User: What is the target, and where does the nanobody sit on it?

Target: MRNIYNILNTRSSLSCSDFQECSKLSAIHFGLPSITHLSMESKIERQLLCNLVEKSINAFEHRLNFINVDFTHYDSLKKEAKLSLKAEYNEDDIVLNLILKISIWEFIVYE

Starting nanobody: QVQLVESGGGLVQPGGSLRLSCAASGFTFDIFLFAWFRQAPGKEREGVSWLFTDNGSTTYVDSVKDRFTISRHNANNTVYLQMNMLKPEDTAIYYCAALSVDPRGNILEFSGYWGQGTQVTVSS

In silico complex, binder last:
Amino acid sequence: MRNIYNILNTRSSLSCSDFQECSKLSAIHFGLPSITHLSMESKIERQLLCNLVEKSINAFEHRLNFINVDFTHYDSLKKEAKLSLKAEYNEDDIVLNLILKISIWEFIVYE
Amino acid sequence: QVQLVESGGGLVQPGGSLRLSCAASGFTFDIFLFAWFRQAPGKEREGVSWLFTDNGSTTYVDSVKDRFTISRHNANNTVYLQMNMLKPEDTAIYYCAALSVDPRGNILEFSGYWGQGTQVTVSS
């Protein structure tokens, strides 16, 4: 869980497009590309966010397998986006809740 | 218990220099990479410099290239960041991190990224 927080709250050196197109991310690309330009009210941009999160976790958290990230809810009053990360850890299914606080662009990770 | 302790931050005038130190201990696996990250007020944490332990190669973000030098004390897990020609834009909390691998070569995680860091303030 701590590593996932670090991944999501570190800015990758790559742009969103370069990050998506990179076939092999290395340690210097650690993190998530800047997402401050994405609208949480856009279905397309919600999916892009999920894809970026999913690729980043796949690249930098090797203890998780079969990672799937879904956008579950945007609370426009709180300015919080909620995502769900489903994965396998040591042959057990896990679910992590990811909350992106838009006002400060910070992810909070909890089970 | 894995420990990374940063030191050497402070207040400095533009054009000045600082040397940050990072003492790493408690790793049960080989350290593949040492890195410095920073977080400026109101910005996301970002990587600054990387030192690969297998061959000693170094990499820097463009904004600090030729001004910052990452180095390692021989035979221990002490890492330095020499910061020269400091600019107000370098003002941030600086974090030391180490990336370890398990015996099978899988990357485990950056350690120390959560620590207190060391504050560097560049102002006249």

Model: It is an IraD/Gp25-like domain-containing protein from Silvanigrellales. The site draws on three target stretches: Asn3 to Arg11, Ala27 to Phe30, and Ala59 to Arg63. The nanobody meets it with framework residues, CDR2 and CDR3. Numbering is sequential along each chain, not an antibody scheme. All structures and outcomes here are computed, with no experiments behind them.

User: Binder Ile107 rests against target His62, while Asn106 has no steady contact. Does N106A+I107H make a better binder?

Model: No, a worse one is predicted. No reliable pose emerges, so neither substitution can be singled out.

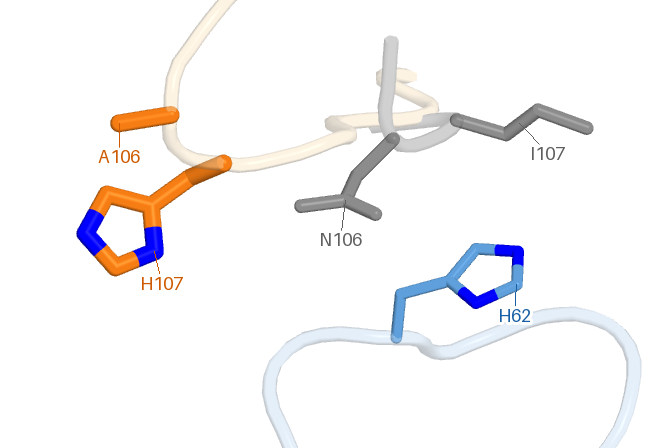
N106A+I107H overlaid on the earlier pose near target His62, with old side chains gray, new ones orange and target residues blue. Throughout, dashed lines are the polar contacts of just the one model drawn; the discussion ignores those that don't recur across predictions.

User: Binder Glu109 touches target Asn3 and salt-bridges to Arg63, and Phe110 lies against target Phe30. Would E109N+F110Y bind less well than the start?

Model: Yes, less well in the prediction, and its placement is uncertain. Removing the charge or adding a hydroxyl at a nonpolar contact could each be responsible.

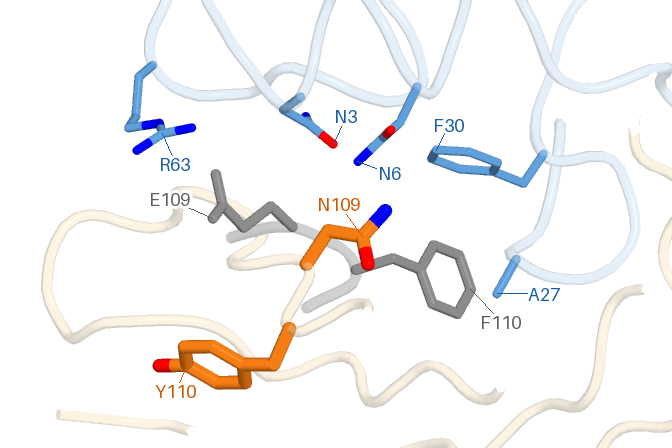
E109N+F110Y overlaid on the earlier pose, near target Asn3, Phe30 and Arg63.

User: Binder Ser111 has no steady partner. Does S111Y undermine what the starting design does well?

Model: No, it builds on it with a large predicted gain, becoming the incumbent, the best design so far. Tyr111 hydrogen-bonds to the backbone of target Ala27 and packs against Ala27 and Phe30, probably covering nonpolar surface that serine cannot reach. Binder Phe110 adds contacts with target Ala27 and Phe60, and Glu109 with target Arg2, though Trp114 loses its packing against target Asn6.

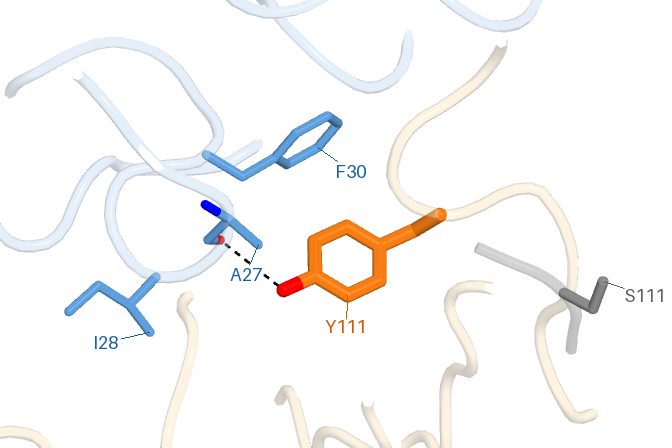
S111Y beside target Ala27, Ile28 and Phe30, with the old binder overlaid on the new pose.

User: Binder Phe52, in CDR2, contacts target Ile28, and Gly112 grazes target Arg2. Quick check on F52W+G112E: gain, loss, or wash?

Model: A predicted gain, and both carry forward. Trp52 still meets target Ile28, while Glu112 has no steady contact. Binder Leu108 gains a backbone hydrogen bond with target His62, and Phe37 packs against target Phe30. The larger ring may cover Ile28 better, but this round cannot separate the substitutions.

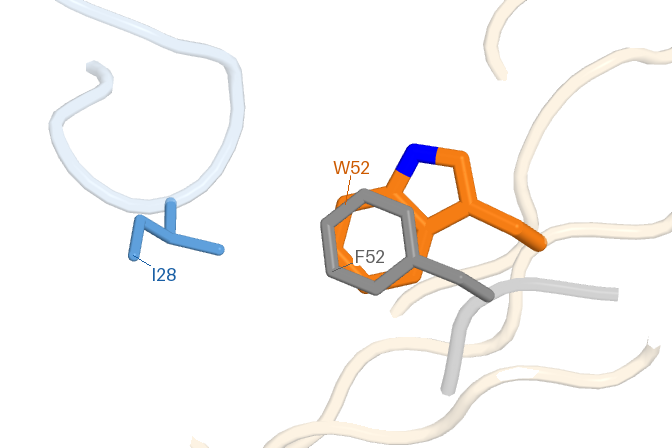
F52W beside target Ile28.

User: Binder Tyr111 engages target Phe30 and the Ala27 backbone. Would binding be better or worse after Y111D?

Model: Far worse, by the prediction, with no dependable pose. A short, charged side chain probably suits this nonpolar patch poorly.

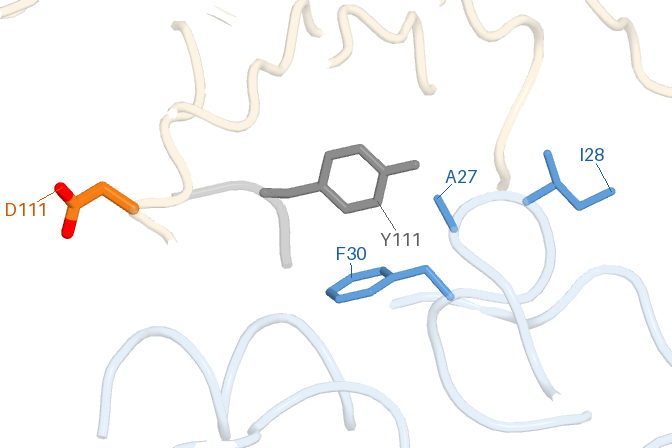
Y111D overlaid on the earlier pose, near target Ala27, Ile28 and Phe30.

User: Binder Val101 makes no lasting target contact. Does V101S make a better binder?

Model: Yes, it is predicted to, and it joins the incumbent. Ser101 has no steady partner either, so contacts don't explain the gain.

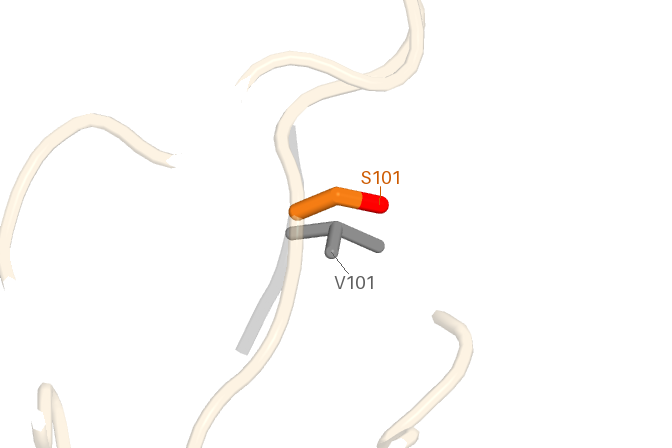
V101S, with no target residue close enough to draw.

User: Binder Asp102 also lacks a steady contact. Would D102P bind less well than the incumbent?

Model: Yes, far less well, as modelled. Pro102 gains no partner, and binder Ile107 and Leu108 lose their backbone hydrogen bonds to target His62. Proline restricts the backbone and may reshape CDR3 from a distance.

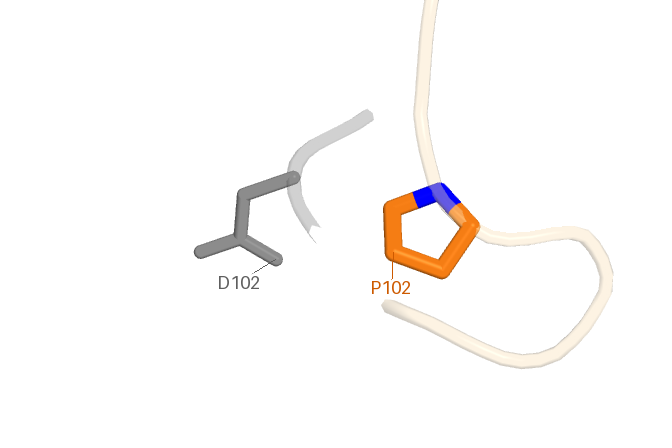
D102P, with the old binder overlaid on the new pose and no target residue nearby.

User: Binder Trp50 touches target Ile28, while Glu109 salt-bridges to target Arg2 and Arg63 and touches Asn3. Does W50Y+E109Y undermine the incumbent?

Model: Yes, predicted binding falls sharply. Tyr50 still meets target Ile28, but Tyr109 trades the salt bridges for contact with target Phe60, and the backbone bonds to His62 disappear. That suggests a displaced CDR3, though neither substitution is isolated.

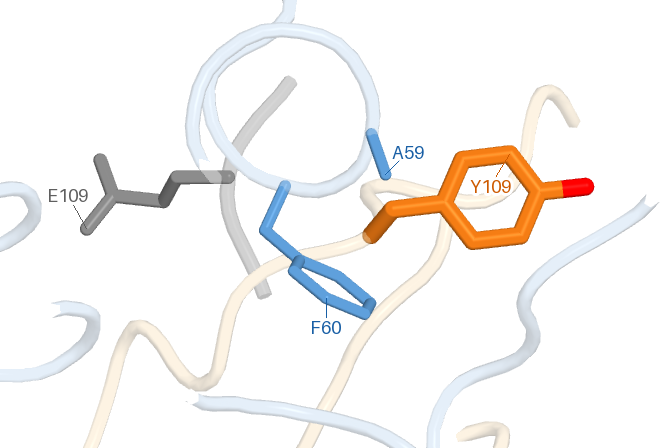
E109Y near target Ala59 and Phe60, with the old binder overlaid on the new pose.

User: Binder Arg104 has no regular target partner. Is R104D a gain, loss, or wash?

Model: A predicted wash, so Arg104 stays. Asp104 has no steady contact either, which may be why reversing the charge matters little.

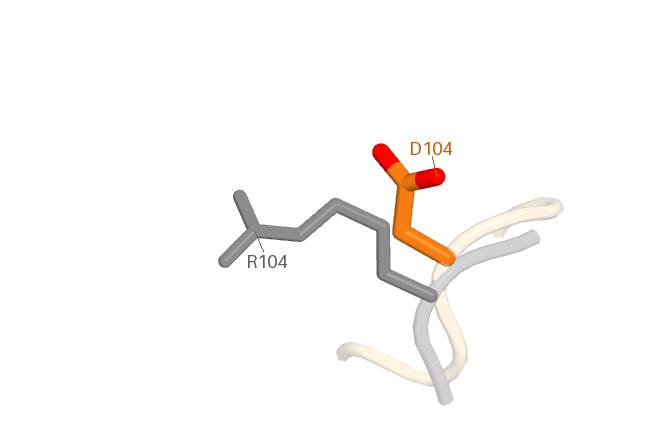
R104D, with no target residue within drawing range.

User: Binder Leu99 brushes target Ala27, and Glu109 still pairs with target Arg2 and Arg63. Better or worse after L99V+E109T?

Model: Better, as computed, and both enter the incumbent. Val99 has no steady contact. Thr109 hydrogen-bonds to target Asn3, Glu61 and the Phe60 backbone while resting against Arg63. A small hydroxyl side chain may fit this polar spot better than glutamate, although Val99 could contribute.

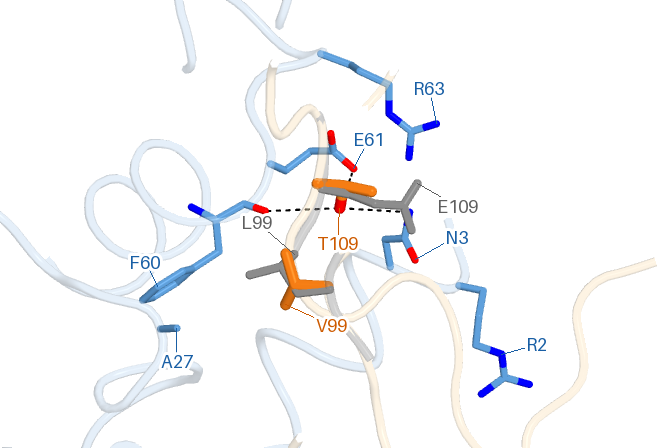
L99V+E109T among target Arg2, Asn3, Ala27, Phe60, Glu61 and Arg63.

User: The backbone of binder Ile107 hydrogen-bonds to target His62. Does I107N make a better binder?

Model: No, a far worse one is expected. Asn107 packs against target His62, and binder Thr109 loses its bonds to target Asn3 and Glu61. Branched isoleucine may help hold the loop in shape.

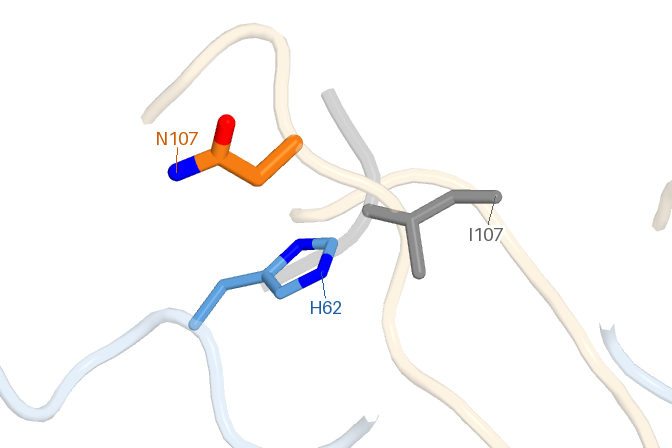
I107N beside target His62.

User: Binder Leu108 pairs backbone to backbone with target His62 and Arg63, and Tyr111 engages target Ala27 and Phe30. Would L108D+Y111K bind less well?

Model: Yes, far less well in the prediction, with no trustworthy pose. Both substitutions put charges where side chains had packed against the target, and either could be costly.

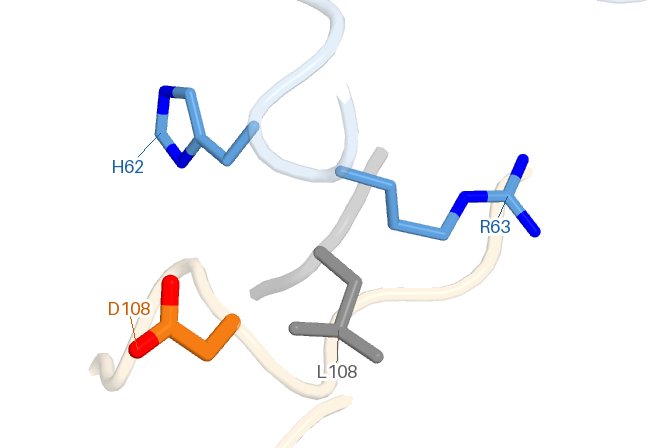
L108D overlaid on the earlier pose, near target His62 and Arg63.

User: Binder Ser100 has no steady contact, while Thr109 bonds to target Asn3, Phe60 and Glu61. Does S100T+T109E undermine the incumbent?

Model: Yes, it weakens predicted binding. Thr100 finds no partner. Glu109 regains the salt bridge to target Arg63 but lacks threonine's hydrogen bonds and sits near target Glu61. Repulsion between like charges is plausible, though Thr100 may also matter.

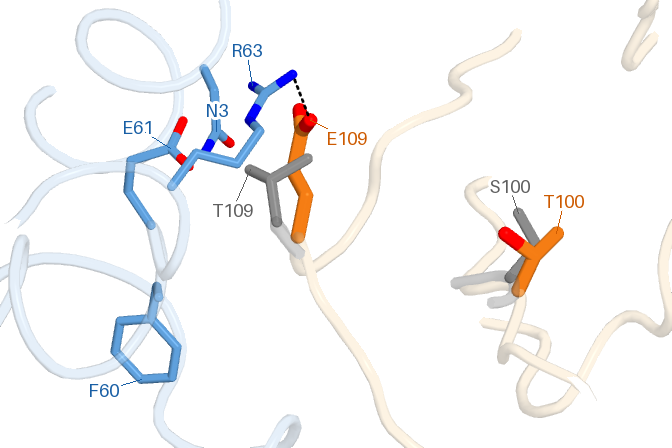
S100T+T109E with target Asn3, Phe60, Glu61 and Arg63.

User: Binder Phe110 nestles against target Ala27, Phe30 and Phe60, sharing a backbone bond with the last. F110P: gain, loss, or wash?

Model: A large predicted loss. Pro110 touches only target Phe60, and its binder neighbours lose contacts with target Asn3 and Arg63. Proline lacks both the aromatic ring and a backbone NH, and probably both matter.

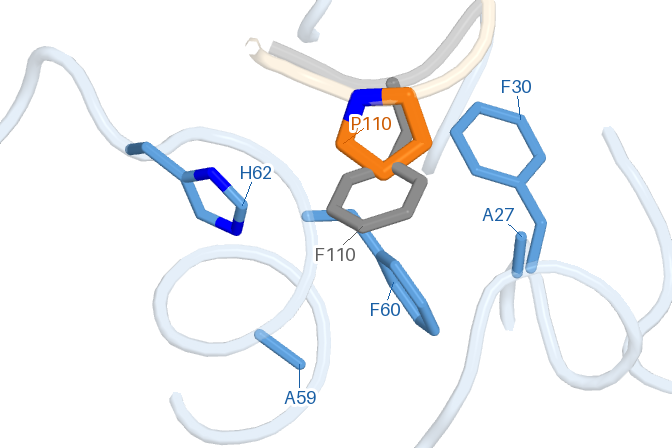
F110P among target Ala27, Phe30, Ala59, Phe60 and His62.

User: Binder Glu112 only skims target Asn3 and Arg63. Would binding be better or worse after E112Y?

Model: Much worse, as modelled. Tyr112 engages target Ala27 and Phe30, binder Tyr111 now touches target Arg63, and the backbone bonds to His62 vanish. The second tyrosine seems to compete for its neighbour's patch, pulling the loop out of register.

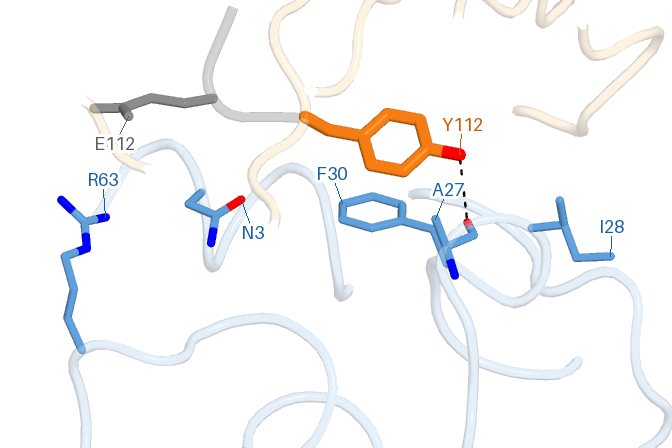
E112Y with target Asn3, Ala27, Ile28, Phe30 and Arg63.

User: Binder Thr109 bonds to target Asn3, Phe60 and Glu61 and touches Arg63. Does T109S make a better binder?

Model: No, predicted binding is about the same, so threonine stays. Ser109 keeps just the bonds to target Asn3 and Glu61, suggesting that the hydroxyl matters more than the methyl.

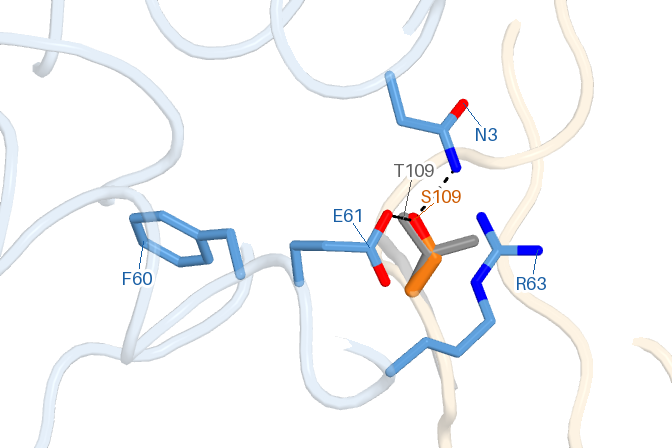
T109S among target Asn3, Phe60, Glu61 and Arg63.

User: Next to that threonine's hydrogen bonds, binder Leu108 pairs with target His62 and Arg63. Would L108F+T109I bind less well?

Model: Yes, far weaker binding is predicted. Phe108 touches target His62, and Ile109 touches target Ala27 and Phe60, but the hydrogen bonds from binder positions 107 to 110 are gone. So is the salt bridge from framework Glu44 to target Arg11. Nonpolar contact apparently cannot replace that network, whichever substitution disrupts it.

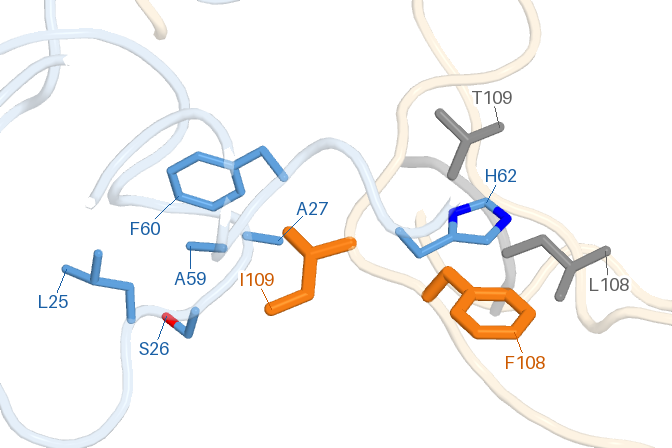
L108F+T109I near target Ala27, Phe60 and His62, with the old binder overlaid on the new pose.

User: Binder Tyr111 bonds to target Ala27 and lies against Phe30. Does Y111P undermine that?

Model: Yes, severely, in the prediction. Pro111 still touches target Phe30, but the Ala27 bond and the backbone bonds to His62 are lost. Proline probably covers less surface and distorts the loop.

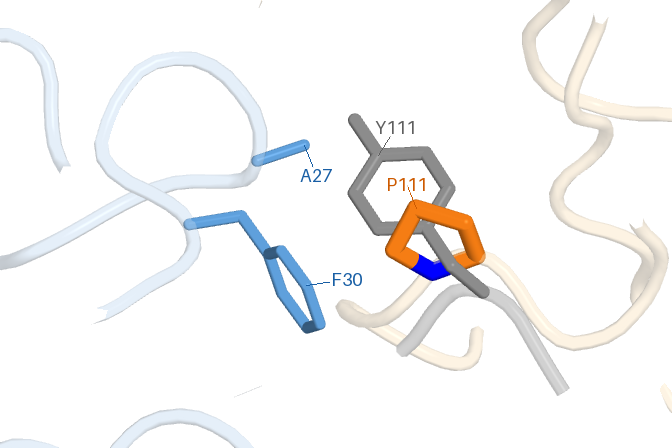
Y111P beside target Ala27 and Phe30.

User: Starting from those same tyrosine contacts, is Y111F a gain, loss, or wash?

Model: A computed wash, so tyrosine stays. Phe111 packs against target Ala27 and Phe30, while binder Trp50 gains a hydrogen bond to the Ala27 backbone. The aromatic ring appears to matter more than its hydroxyl.

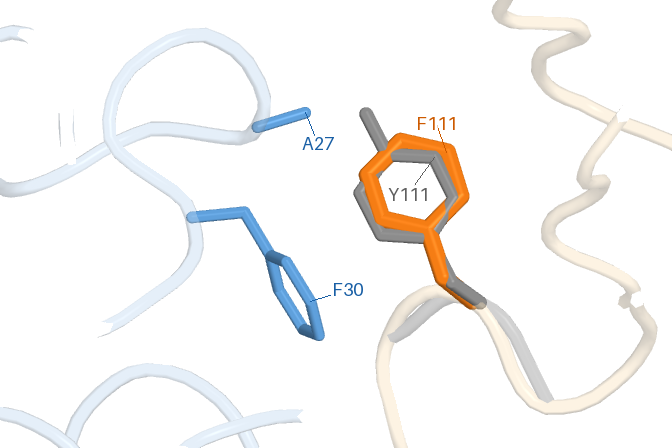
Y111F beside target Ala27 and Phe30.

User: Which design comes out best overall?

Model: The one carrying F52W+L99V+V101S+E109T+S111Y+G112E. It is predicted to bind far better than the start, with a confidently modelled interface.

Final nanobody: QVQLVESGGGLVQPGGSLRLSCAASGFTFDIFLFAWFRQAPGKEREGVSWLWTDNGSTTYVDSVKDRFTISRHNANNTVYLQMNMLKPEDTAIYYCAAVSSDPRGNILTFYEYWGQGTQVTVSS

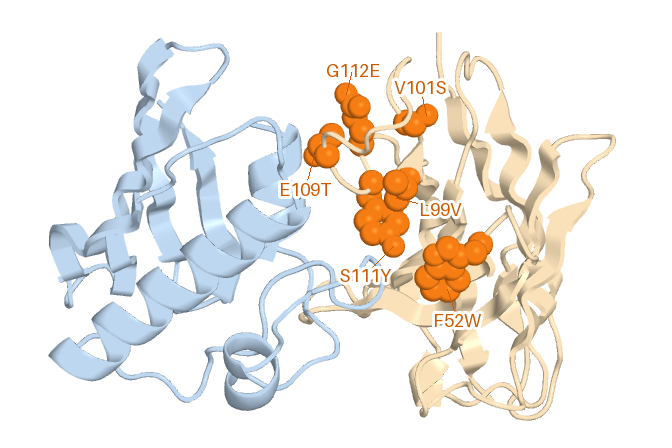
The final complex, with the target pale blue, the binder pale orange and side chains that differ from the start as orange spheres.

User: What does this target want from a binder?

Model: The predictions favor a CDR3 whose backbone, at positions 107, 108 and 110, hydrogen-bonds along target Phe60 to Arg63, with isoleucine and leucine retained at 107 and 108. They favor a small hydroxyl side chain at 109, facing target Asn3 and Glu61, and aromatic rings at 110 and 111 over the patch formed by target Ala27, Phe30 and Phe60.

Around that core, binder Trp50 and Trp52 cover target Ile28. Framework Phe37, Glu44, Arg45 and Trp114 meet target Asn6, Thr10, Arg11 and Phe30, though no round tests alternatives there.

The predictions disfavor proline at binder positions 102, 110 and 111, charge at 111, asparagine at 107 and tyrosine at 112. Larger side chains at 109 also look unfavorable, though that evidence comes only from paired substitutions. Extra packing does not appear to pay when it costs the loop its backbone hydrogen bonds.